# Substitutions in a minibinder against an EthD domain-containing protein

The target was an EthD domain-containing protein from Pleosporales.

Target sequence: MINTSTARLLVPAVRVGRTRELPASVNHLNFQFWPHNLLIPSLACIKLSFFFRKSPTVTDAFFQKHYNHIHSDLTVACKKFHAVKIARYVQLYQSPGLKSKLQELGMDVLEYDACSQIWVRKWEDWEAFAGSDEYRAALMPDAEKFMNLEKGIQVMAG

Starting binder sequence: MDRVEFDEDNPYAFAQRVYQRNLGIKDVDFEALFRAGEVDVSGFEPEARERFEALLEMLRAREQ

Predicted structure:
Amino acid sequence: MINTSTARLLVPAVRVGRTRELPASVNHLNFQFWPHNLLIPSLACIKLSFFFRKSPTVTDAFFQKHYNHIHSDLTVACKKFHAVKIARYVQLYQSPGLKSKLQELGMDVLEYDACSQIWVRKWEDWEAFAGSDEYRAALMPDAEKFMNLEKGIQVMAG
Amino acid sequence: MDRVEFDEDNPYAFAQRVYQRNLGIKDVDFEALFRAGEVDVSGFEPEARERFEALLEMLRAREQ
């Protein structure tokens, strides 16, 4: 979905990690006292964060619009996205203006233009989504339109 | 500038943004239209309509 880089699409080797079993704020409490809506499934998930750069062949405006509108629509339209019950999908855009403001504060700024985040309940759900026909046929070709695939996509899972 | 594109606890929020964007309208209560069976996509561009119809199918499956 988010990580539709070319020949190196598949997630780099990610160490086997545990899903968060419970949010720290509720892991010691009796759930019978809490409304069901306080037990948010995304809090017990593996979160994957995909960092990538804008293709040098497109404008910042095109990148942001295509990322936010077209790529997100394609991602959520995938049947496998819902079949494996992906819990949450977030996009973070790091504008050139925000990079500059952070640099003015003397901070070491990540040189990525965006970070996509997906929450899955178990590793196998991510593998099923990332290995799906829709991922390969729709998301990978779309990524080529706006991502710098030569720089690759860096992934953090936890 | 985080954007929550999809959240299983509120799947209608994403659909509402897509609907409003494709029709150029604001302040739509998409969930109400969806539950009433009154979602009209005739104003969508063909490729966007196809993607949105797939999303509608998934939302209907979630309501079962």
């Amino acid at each position: 979905m988010i990580n539709t880089s070319t020949a190196r699409l598949l997630v780099p080797a990610v160490r086997v990690g545990r899903t968060r079993e419970l949010p720290a704020s509720v892991n010691h409490l009796n759930f019978q006292f809490w409304p069901h809506n306080l037990l948010i499934p995304s809090l017990a998930c593996i979160k994957l964060s995909f960092f990538f750069r804008k293709s040098p062949t497109v404008t910042d405006a095109f990148f942001q619009k295509h990322y936010n509108h077209i790529h997100s629509d394609l991602t959520v339209a995938c049947k496998k996205f819902h079949a494996v019950k992906i819990a949450r999908y977030v996009q973070l855009y790091q504008s050139p203006g925000l990079k500059s403001k952070l640099q003015e504060l003397g901070m070491d700024v990540l040189e990525y233009d965006a970070c996509s985040q997906i929450w899955v309940r178990k590793w196998e759900d991510w593998e099923a989504f990332a290995g799906s026909d829709e991922y390969r046929a729709a998301l990978m070709p779309d990524a080529e339109k706006f991502m710098n695939l030569e720089k690759g996509i860096q992934v953090m899972a936890g | 500038m985080d954007r929550v594109e999809f959240d299983e606890d509120n799947p209608y929020a994403f659909a509402q943004r897509v609907y409003q964007r494709n029709l150029g309208i604001k302040d739509v209560d998409f969930e109400a239209l969806f539950r009433a069976g009154e979602v009209d996509v005739s104003g969508f561009e063909p490729e966007a309509r196809e993607r949105f119809e797939a999303l509608l199918e998934m939302l209907r499956a979630r309501e079962q």

None of these binders was made or assayed; all structures and binding effects are predictions.

## Round 1: aspartate 2 to alanine, glutamate 5 to serine, phenylalanine 14 to arginine, leucine 55 to isoleucine

The starting binder was the first template, the best design so far. Its loop residue Asp2 touched target Val90, and Glu5, in the strand, contacted target Ser72, Tyr89 and Gln91. Phe14, in helix 1, lay against target Ser72 and Val76, while Leu55, in helix 3, grazed target Val76 and His82.

The predicted interaction lost strength against the template. Ser5 hydrogen-bonded to target Gln91, Arg14 bonded to target Ser72 and Asp73, and Ile55 also met that aspartate. However, position 14 no longer covered target Val76, and positions 2 and 4 left target Val90. The new polar bonds may not have repaid the lost packing, although no substitution was tested separately.

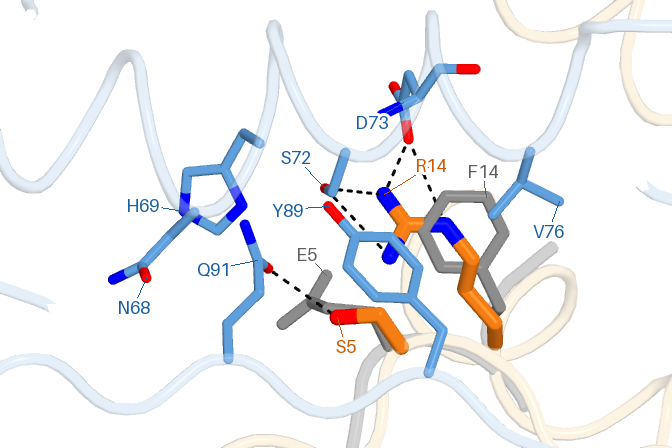
Glutamate 5 to serine and phenylalanine 14 to arginine near target Ser72, Asp73, Val76 and Gln91, with old side chains gray, new ones orange and target residues blue. Here and below, any dashes link polar atoms that lie close in one sampled model; only those that persist from model to model count as bonds in the text.

## Round 2: arginine 62 to asparagine

Asparagine replaced binder Arg62, which sat near the end of helix 3 and only brushed target His82. For predicted binding, the substitution was detrimental. The variant could not be placed reliably on the target, and so faint an original contact did not explain the loss.

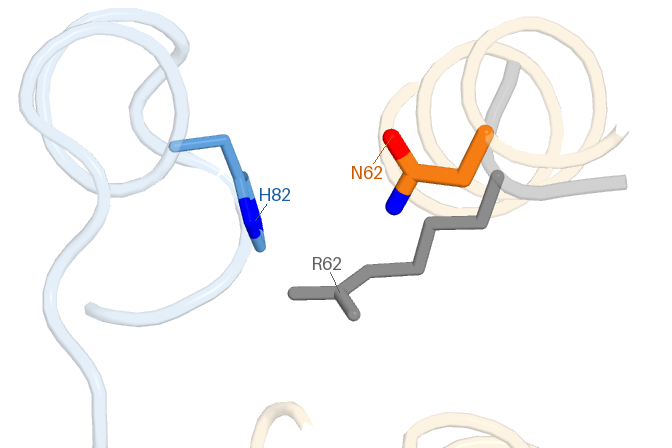
Arginine 62 to asparagine beside target His82.

## Round 3: arginine 62 to serine

The same binder arginine, at the edge of target His82, became serine. This was a setback for predicted binding, again without a dependable model of the complex. Two short, neutral replacements had fared alike, suggesting that arginine's reach or charge mattered here.

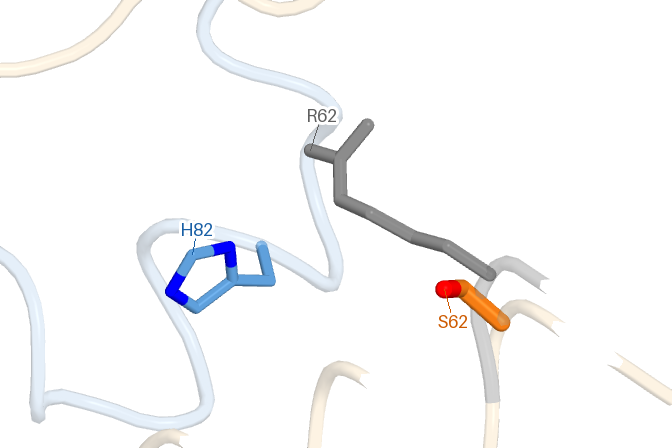
Arginine 62 to serine beside target His82.

## Round 4: phenylalanine 6 to valine, glutamate 8 to leucine, valine 18 to asparagine, arginine 62 to glutamine

In the binder's strand, Phe6 nestled against target Val76, Phe81 and His82. Loop residue Glu8 bonded to the backbone of target Ala87 and paired with target Arg121. Val18, in helix 1, touched target Asp73, and Arg62 skimmed target His82.

Predicted binding strength was far lower than for the template, and no trustworthy arrangement emerged. Removal of the Phe6 ring was a plausible cause, but the four effects could not be separated.

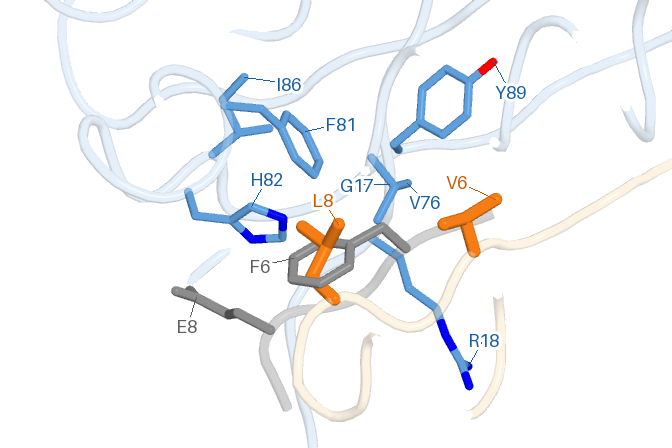
Phenylalanine 6 to valine and glutamate 8 to leucine, with target Val76, Phe81, His82 and Tyr89.

## Round 5: glutamate 5 to threonine, phenylalanine 6 to leucine, aspartate 9 to proline, arginine 62 to proline

Binder Glu5 and Phe6 both made backbone hydrogen bonds to target Tyr89. Asp9, in a loop, lightly touched target Ile40 and Pro41, as Arg62 did target His82.

With these substitutions, the computed verdict for binding was severe impairment, and the new contacts could not be established. Proline restricts the backbone and lacks an amide hydrogen, so it may have distorted the loop or helix while the other substitutions disturbed the strand's fit.

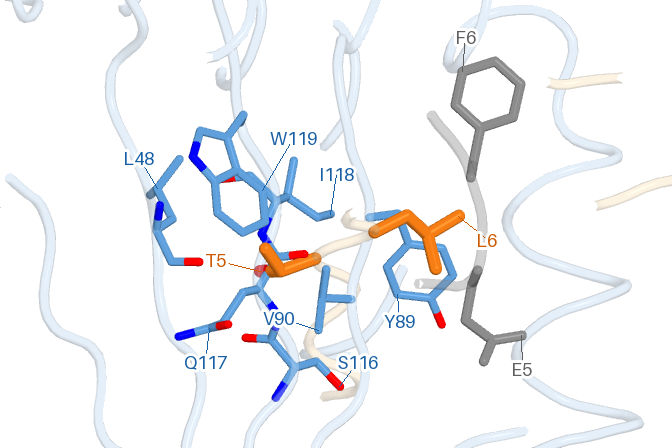
Glutamate 5 to threonine and phenylalanine 6 to leucine, overlaid on the template's pose, with target Tyr89, Val90 and Trp119.

## Round 6: arginine 51 to tyrosine

Tyrosine replaced binder Arg51, which extended from helix 3 to target Asp73 and Leu74. Predicted affinity decreased sharply relative to the template, leaving the binding geometry uncertain. A flexible, positive side chain probably suited this partly acidic, partly nonpolar patch better than a rigid ring.

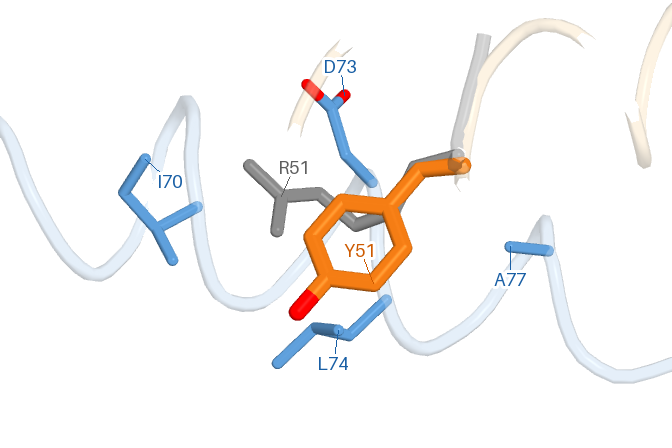
Arginine 51 to tyrosine near target Ile70, Asp73, Leu74 and Ala77.

## Round 7: glutamate 8 to glycine

Glycine replaced Glu8 in the loop after the binder's strand. The glutamate had rested on target Ala87, bonded to its backbone and formed a salt bridge with target Arg121.

The modelled interaction gained strength, and this variant became the template. Gly8 kept only the backbone bond, and the binder shifted on the target. Its Val4 took over from Arg3 in bonding to the backbone of target Gln91 and settled against target Asn68 and Ser72, while Asp2 left target Val90. Glycine's flexibility may have allowed a better strand alignment, worth more than the salt bridge.

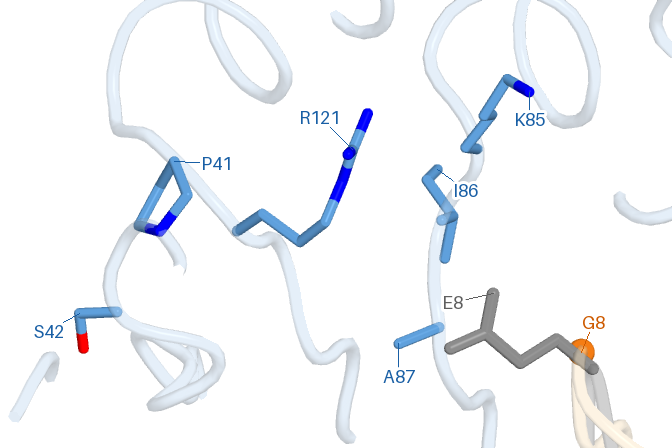
Glutamate 8 to glycine near target Ile86, Ala87 and Arg121.

## Round 8: glutamate 5 to valine, arginine 21 to histidine, alanine 54 to tyrosine, leucine 55 to glutamate

In the new template, Glu5 paired with target Arg88 and lay on target Val90. Arg21, in helix 1, touched target His69 and paired with target Asp73. In helix 3, Ala54 grazed target Ala77, and Leu55 grazed target Val76 and His82.

For predicted binding, the set was highly detrimental, and it yielded no reliable complex. Removing two salt bridges could have contributed, as could adding bulk and charge beside nonpolar target residues.

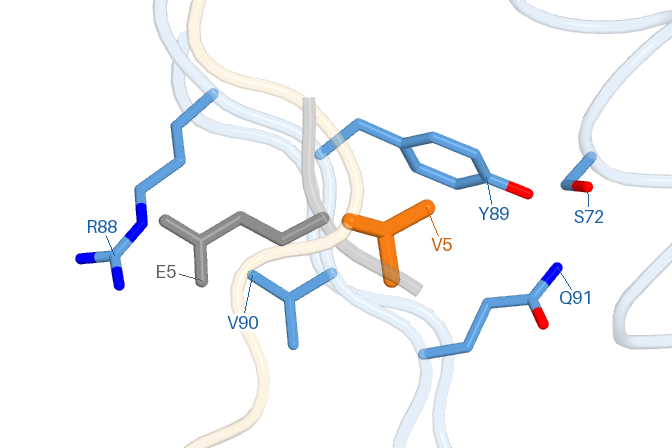
Glutamate 5 to valine, overlaid on the template's pose, with target Arg88, Tyr89 and Val90.

## Round 9: methionine 1 to isoleucine, phenylalanine 6 to threonine, aspartate 7 to phenylalanine, arginine 51 to isoleucine

Binder Met1 had no lasting contact, and strand residue Asp7 brushed target Ala87. Phe6 sat among target Val76, Phe81, His82 and Tyr89, and Arg51 met target Asp73 and Leu74.

Together these substitutions were a major setback for predicted binding, and the binder's placement was unresolved. The losses of Phe6 and Arg51, the two best-connected residues in the set, were the likeliest causes.

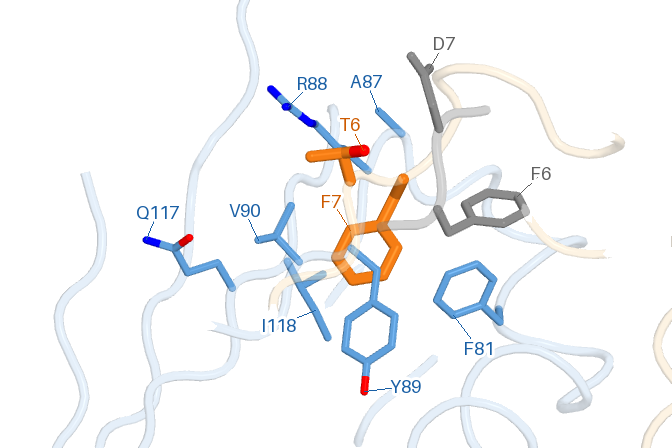
Phenylalanine 6 to threonine and aspartate 7 to phenylalanine, overlaid on the template's pose, with target Phe81, Ala87 and Tyr89.

## Round 10: phenylalanine 6 to serine

Serine replaced binder Phe6, whose ring lay among target Val76, Phe81, His82 and Tyr89. Computed binding strength was far below the template's, with no credible docked structure. This round isolated position 6: a small hydroxyl side chain presumably could not fill the largely aromatic pocket.

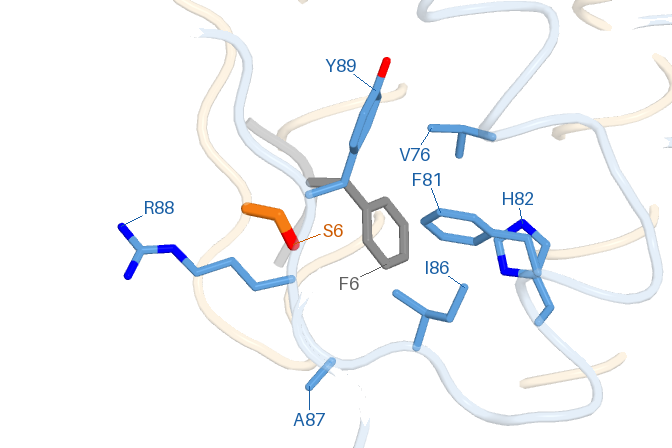
Phenylalanine 6 to serine, overlaid on the template's pose, with target Val76, Phe81, His82 and Tyr89.

## Round 11: methionine 58 to alanine

Alanine replaced binder Met58, which leaned from helix 3 onto target Lys79 and His82. The computed verdict for binding was a large improvement, and the substitution joined Gly8 in the template.

Ala58 retained both contacts. Binder Leu55 now pressed against target Val76 and Ala77, and Glu57 against target Lys79, although Arg51 lost its packing with target Asp73. The bulky methionine had probably held helix 3 away from the target, so trimming it let neighboring residues engage.

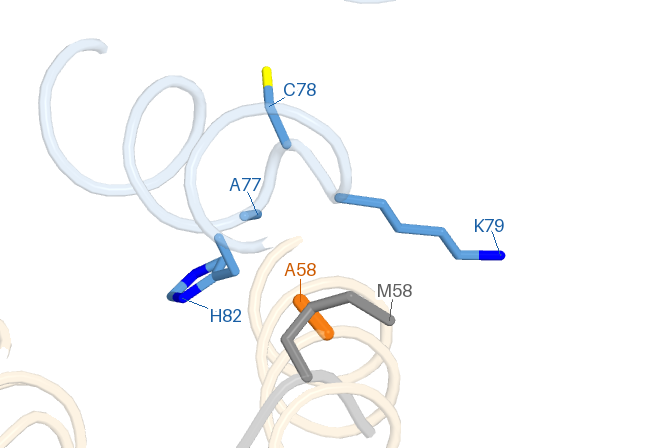
Methionine 58 to alanine near target Ala77, Lys79 and His82.

## Round 12: phenylalanine 14 to tyrosine

Tyrosine added a hydroxyl to binder Phe14, which rested on target Ser72 and Val76. Predicted affinity roughly matched that of the template, which was retained.

Tyr14 stayed on target Val76 and hydrogen-bonded to target Ser72 and Asp73, while binder Arg21 lost a bond to the backbone of target His69. The new bonds may only have offset that loss and the cost of stripping water from the hydroxyl.

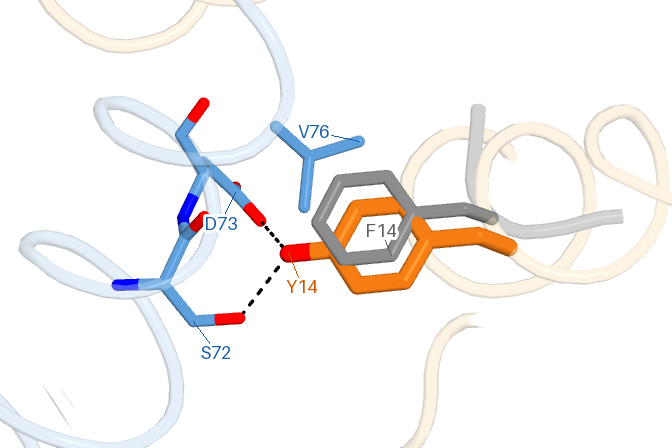
Phenylalanine 14 to tyrosine near target Ser72, Asp73 and Val76.

## Round 13: methionine 1 to histidine, phenylalanine 14 to aspartate, arginine 51 to leucine, leucine 59 to glutamine

Binder Met1 had no regular partner, Phe14 covered target Ser72 and Val76, and Arg51 lay along target Ile70 and Leu74. Leu59, in helix 3, skimmed target His82.

The predicted interaction lost much of its strength, and no clear binding mode remained. Asp14 would have exchanged a ring for a negative charge near target Asp73, a possible repulsion, though losing Arg51 may also have mattered.

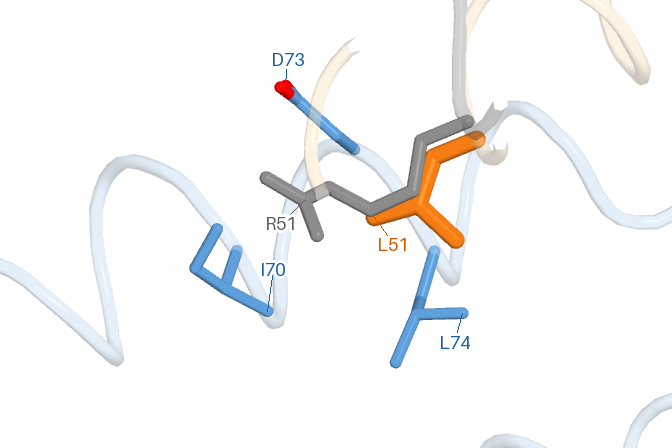
Arginine 51 to leucine near target Ile70, Asp73 and Leu74.

## Round 14: glutamate 47 to aspartate

Aspartate replaced binder Glu47, a helix 3 residue without a persistent target contact. For predicted binding, the substitution was essentially neutral and was not kept. Asp47 preserved the charge and likewise stayed clear of the target, which probably explained the result.

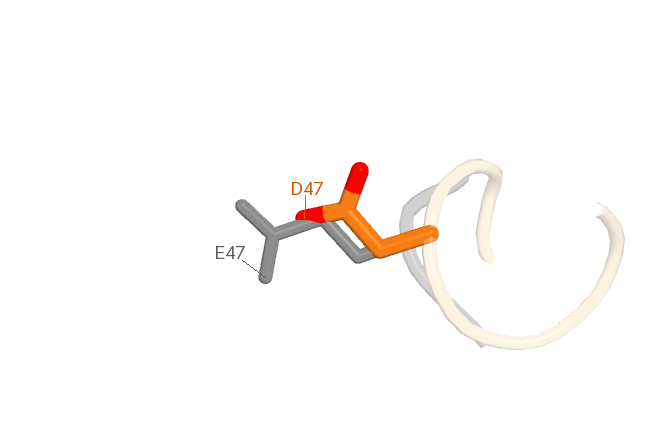
Glutamate 47 to aspartate, with no target residue close enough to draw.

## Round 15: glutamate 57 to asparagine

Asparagine replaced binder Glu57, which formed a salt bridge from helix 3 to target Lys79. This was a roughly neutral change for predicted binding, and the template stood. Asn57 scarcely reached the lysine, while binder Ala58 gained contact with target Ala77. Either the salt bridge contributed little or the added packing compensated.

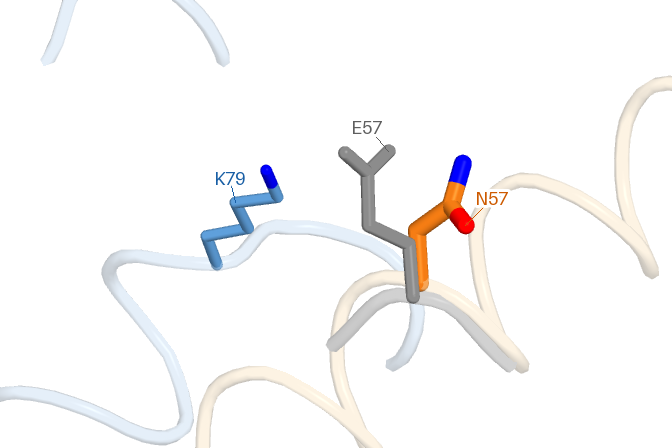
Glutamate 57 to asparagine beside target Lys79.

## Round 16: glutamate 50 to alanine

Alanine replaced binder Glu50, another helix 3 residue lacking a stable target partner. Modelled binding strength seemed level with the template's, and the substitution was not adopted. Ala50 also made no lasting contact, suggesting that this position lay outside the interface.

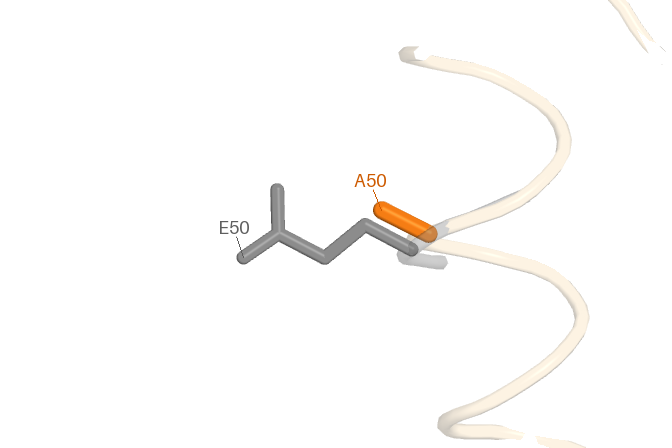
Glutamate 50 to alanine, with no target residue close enough to draw.

## Round 17: valine 4 to leucine, glutamate 5 to histidine, arginine 51 to proline, leucine 59 to valine

Binder Val4 fitted against target Asn68, Ser72, Tyr89 and Gln91, and Glu5 engaged target Arg88 and Val90. Arg51 touched target Ile70 and Leu74, and Leu59 grazed target His82.

The computed verdict for binding was severe impairment, with no dependable contacts to inspect. Proline may have disrupted helix 3, and the substitutions at positions 4 and 5 may have disturbed strand pairing.

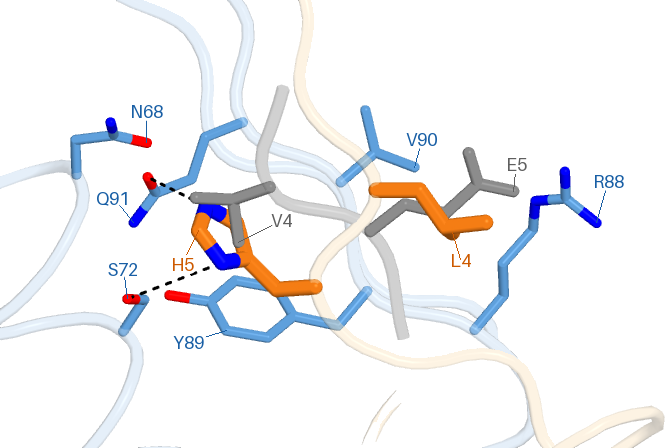
Valine 4 to leucine and glutamate 5 to histidine near target Asn68, Arg88, Val90 and Gln91.

## Round 18: aspartate 7 to serine, phenylalanine 14 to tyrosine, asparagine 22 to aspartate, alanine 61 to glutamate

Binder Asp7 brushed target Ala87, and Phe14 lay on target Ser72 and Val76. Neither Asn22, in helix 1, nor Ala61, in helix 3, consistently reached the target.

Predicted affinity increased relative to the template, and all four substitutions were carried forward. Glu61 formed a salt bridge with target Lys79 as binder Glu57 gave up its own. Tyr14 again bonded to target Ser72 and Asp73, Ser7 remained marginal, and Asp22 brought a like charge close to target Asp73. Because Tyr14 alone had been neutral, Glu61 was a plausible contributor, but it was not tested separately.

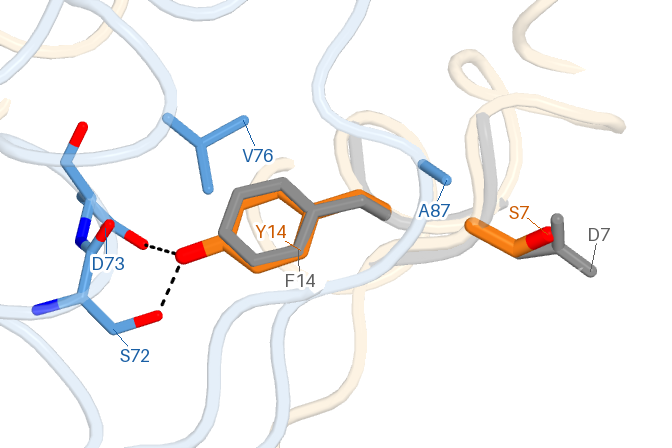
Phenylalanine 14 to tyrosine and aspartate 7 to serine, with target Ser72, Asp73, Val76 and Ala87.

## Round 19: leucine 59 to histidine

Histidine replaced binder Leu59, which made only glancing contact from helix 3 with target His82. The predicted interaction lost a great deal of strength, and the variant could not be positioned with confidence. The contacts did not explain this; the leucine may instead have supported the binder's own fold.

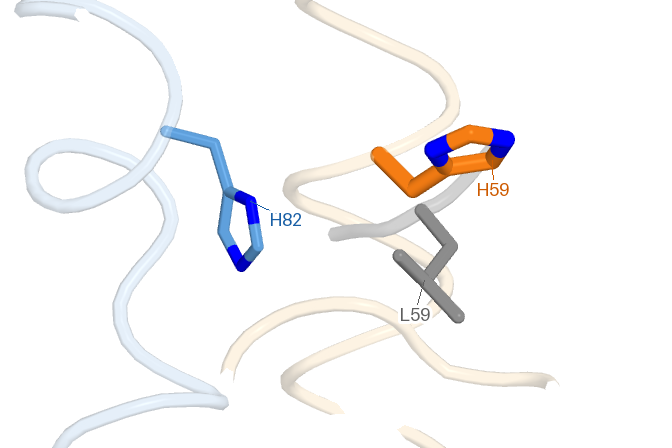
Leucine 59 to histidine, overlaid on the template's pose, beside target His82.

## The final design and what the target favored

The best design came from round 18, and its predicted binding was far better than at the start. It carried Ser7, Gly8, Tyr14, Asp22, Ala58 and Glu61, and its interface was modelled with confidence.

Final sequence: MDRVEFSGDNPYAYAQRVYQRDLGIKDVDFEALFRAGEVDVSGFEPEARERFEALLEALREREQ

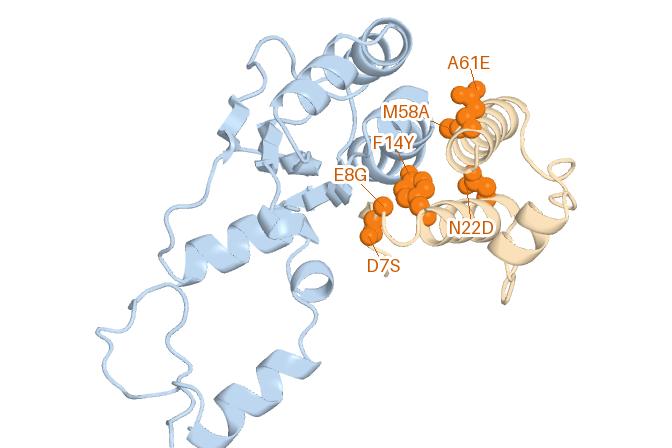
The whole final complex, with the target pale blue, the binder pale orange and side chains that differ from the start as orange spheres.

The predictions favored a binder that paired with the target's strand while covering the adjacent helical surface. Binder Val4, Phe6 and Gly8 made backbone bonds to target Gln91, Tyr89 and Ala87, respectively, and Glu5 paired with target Arg88. Position 6 favored a large aromatic side chain against target Val76, Phe81, His82 and Tyr89, and position 8 favored glycine over glutamate.

In binder helix 1, phenylalanine and tyrosine served about equally at position 14 over target Val76, while Val18 and the positive Arg21 met target Asp73. In helix 3, the predictions favored a small residue at 58, with nonpolar Leu55 against target Val76 and Ala77, and possibly an acid at 61 facing target Lys79. They also favored keeping Leu59, Arg51 beside target Ile70 and Leu74, and Arg62, which hydrogen-bonded to target His82 in the final model.

The predictions argued against a small polar residue at binder position 6 or 62, tyrosine at 51 and histidine at 59. Charged residues at 14 and prolines in helix 3 also appeared only in designs predicted to bind more weakly, though always alongside other substitutions. Overall, the models favored close packing and an intact strand pairing over simply adding polar bonds.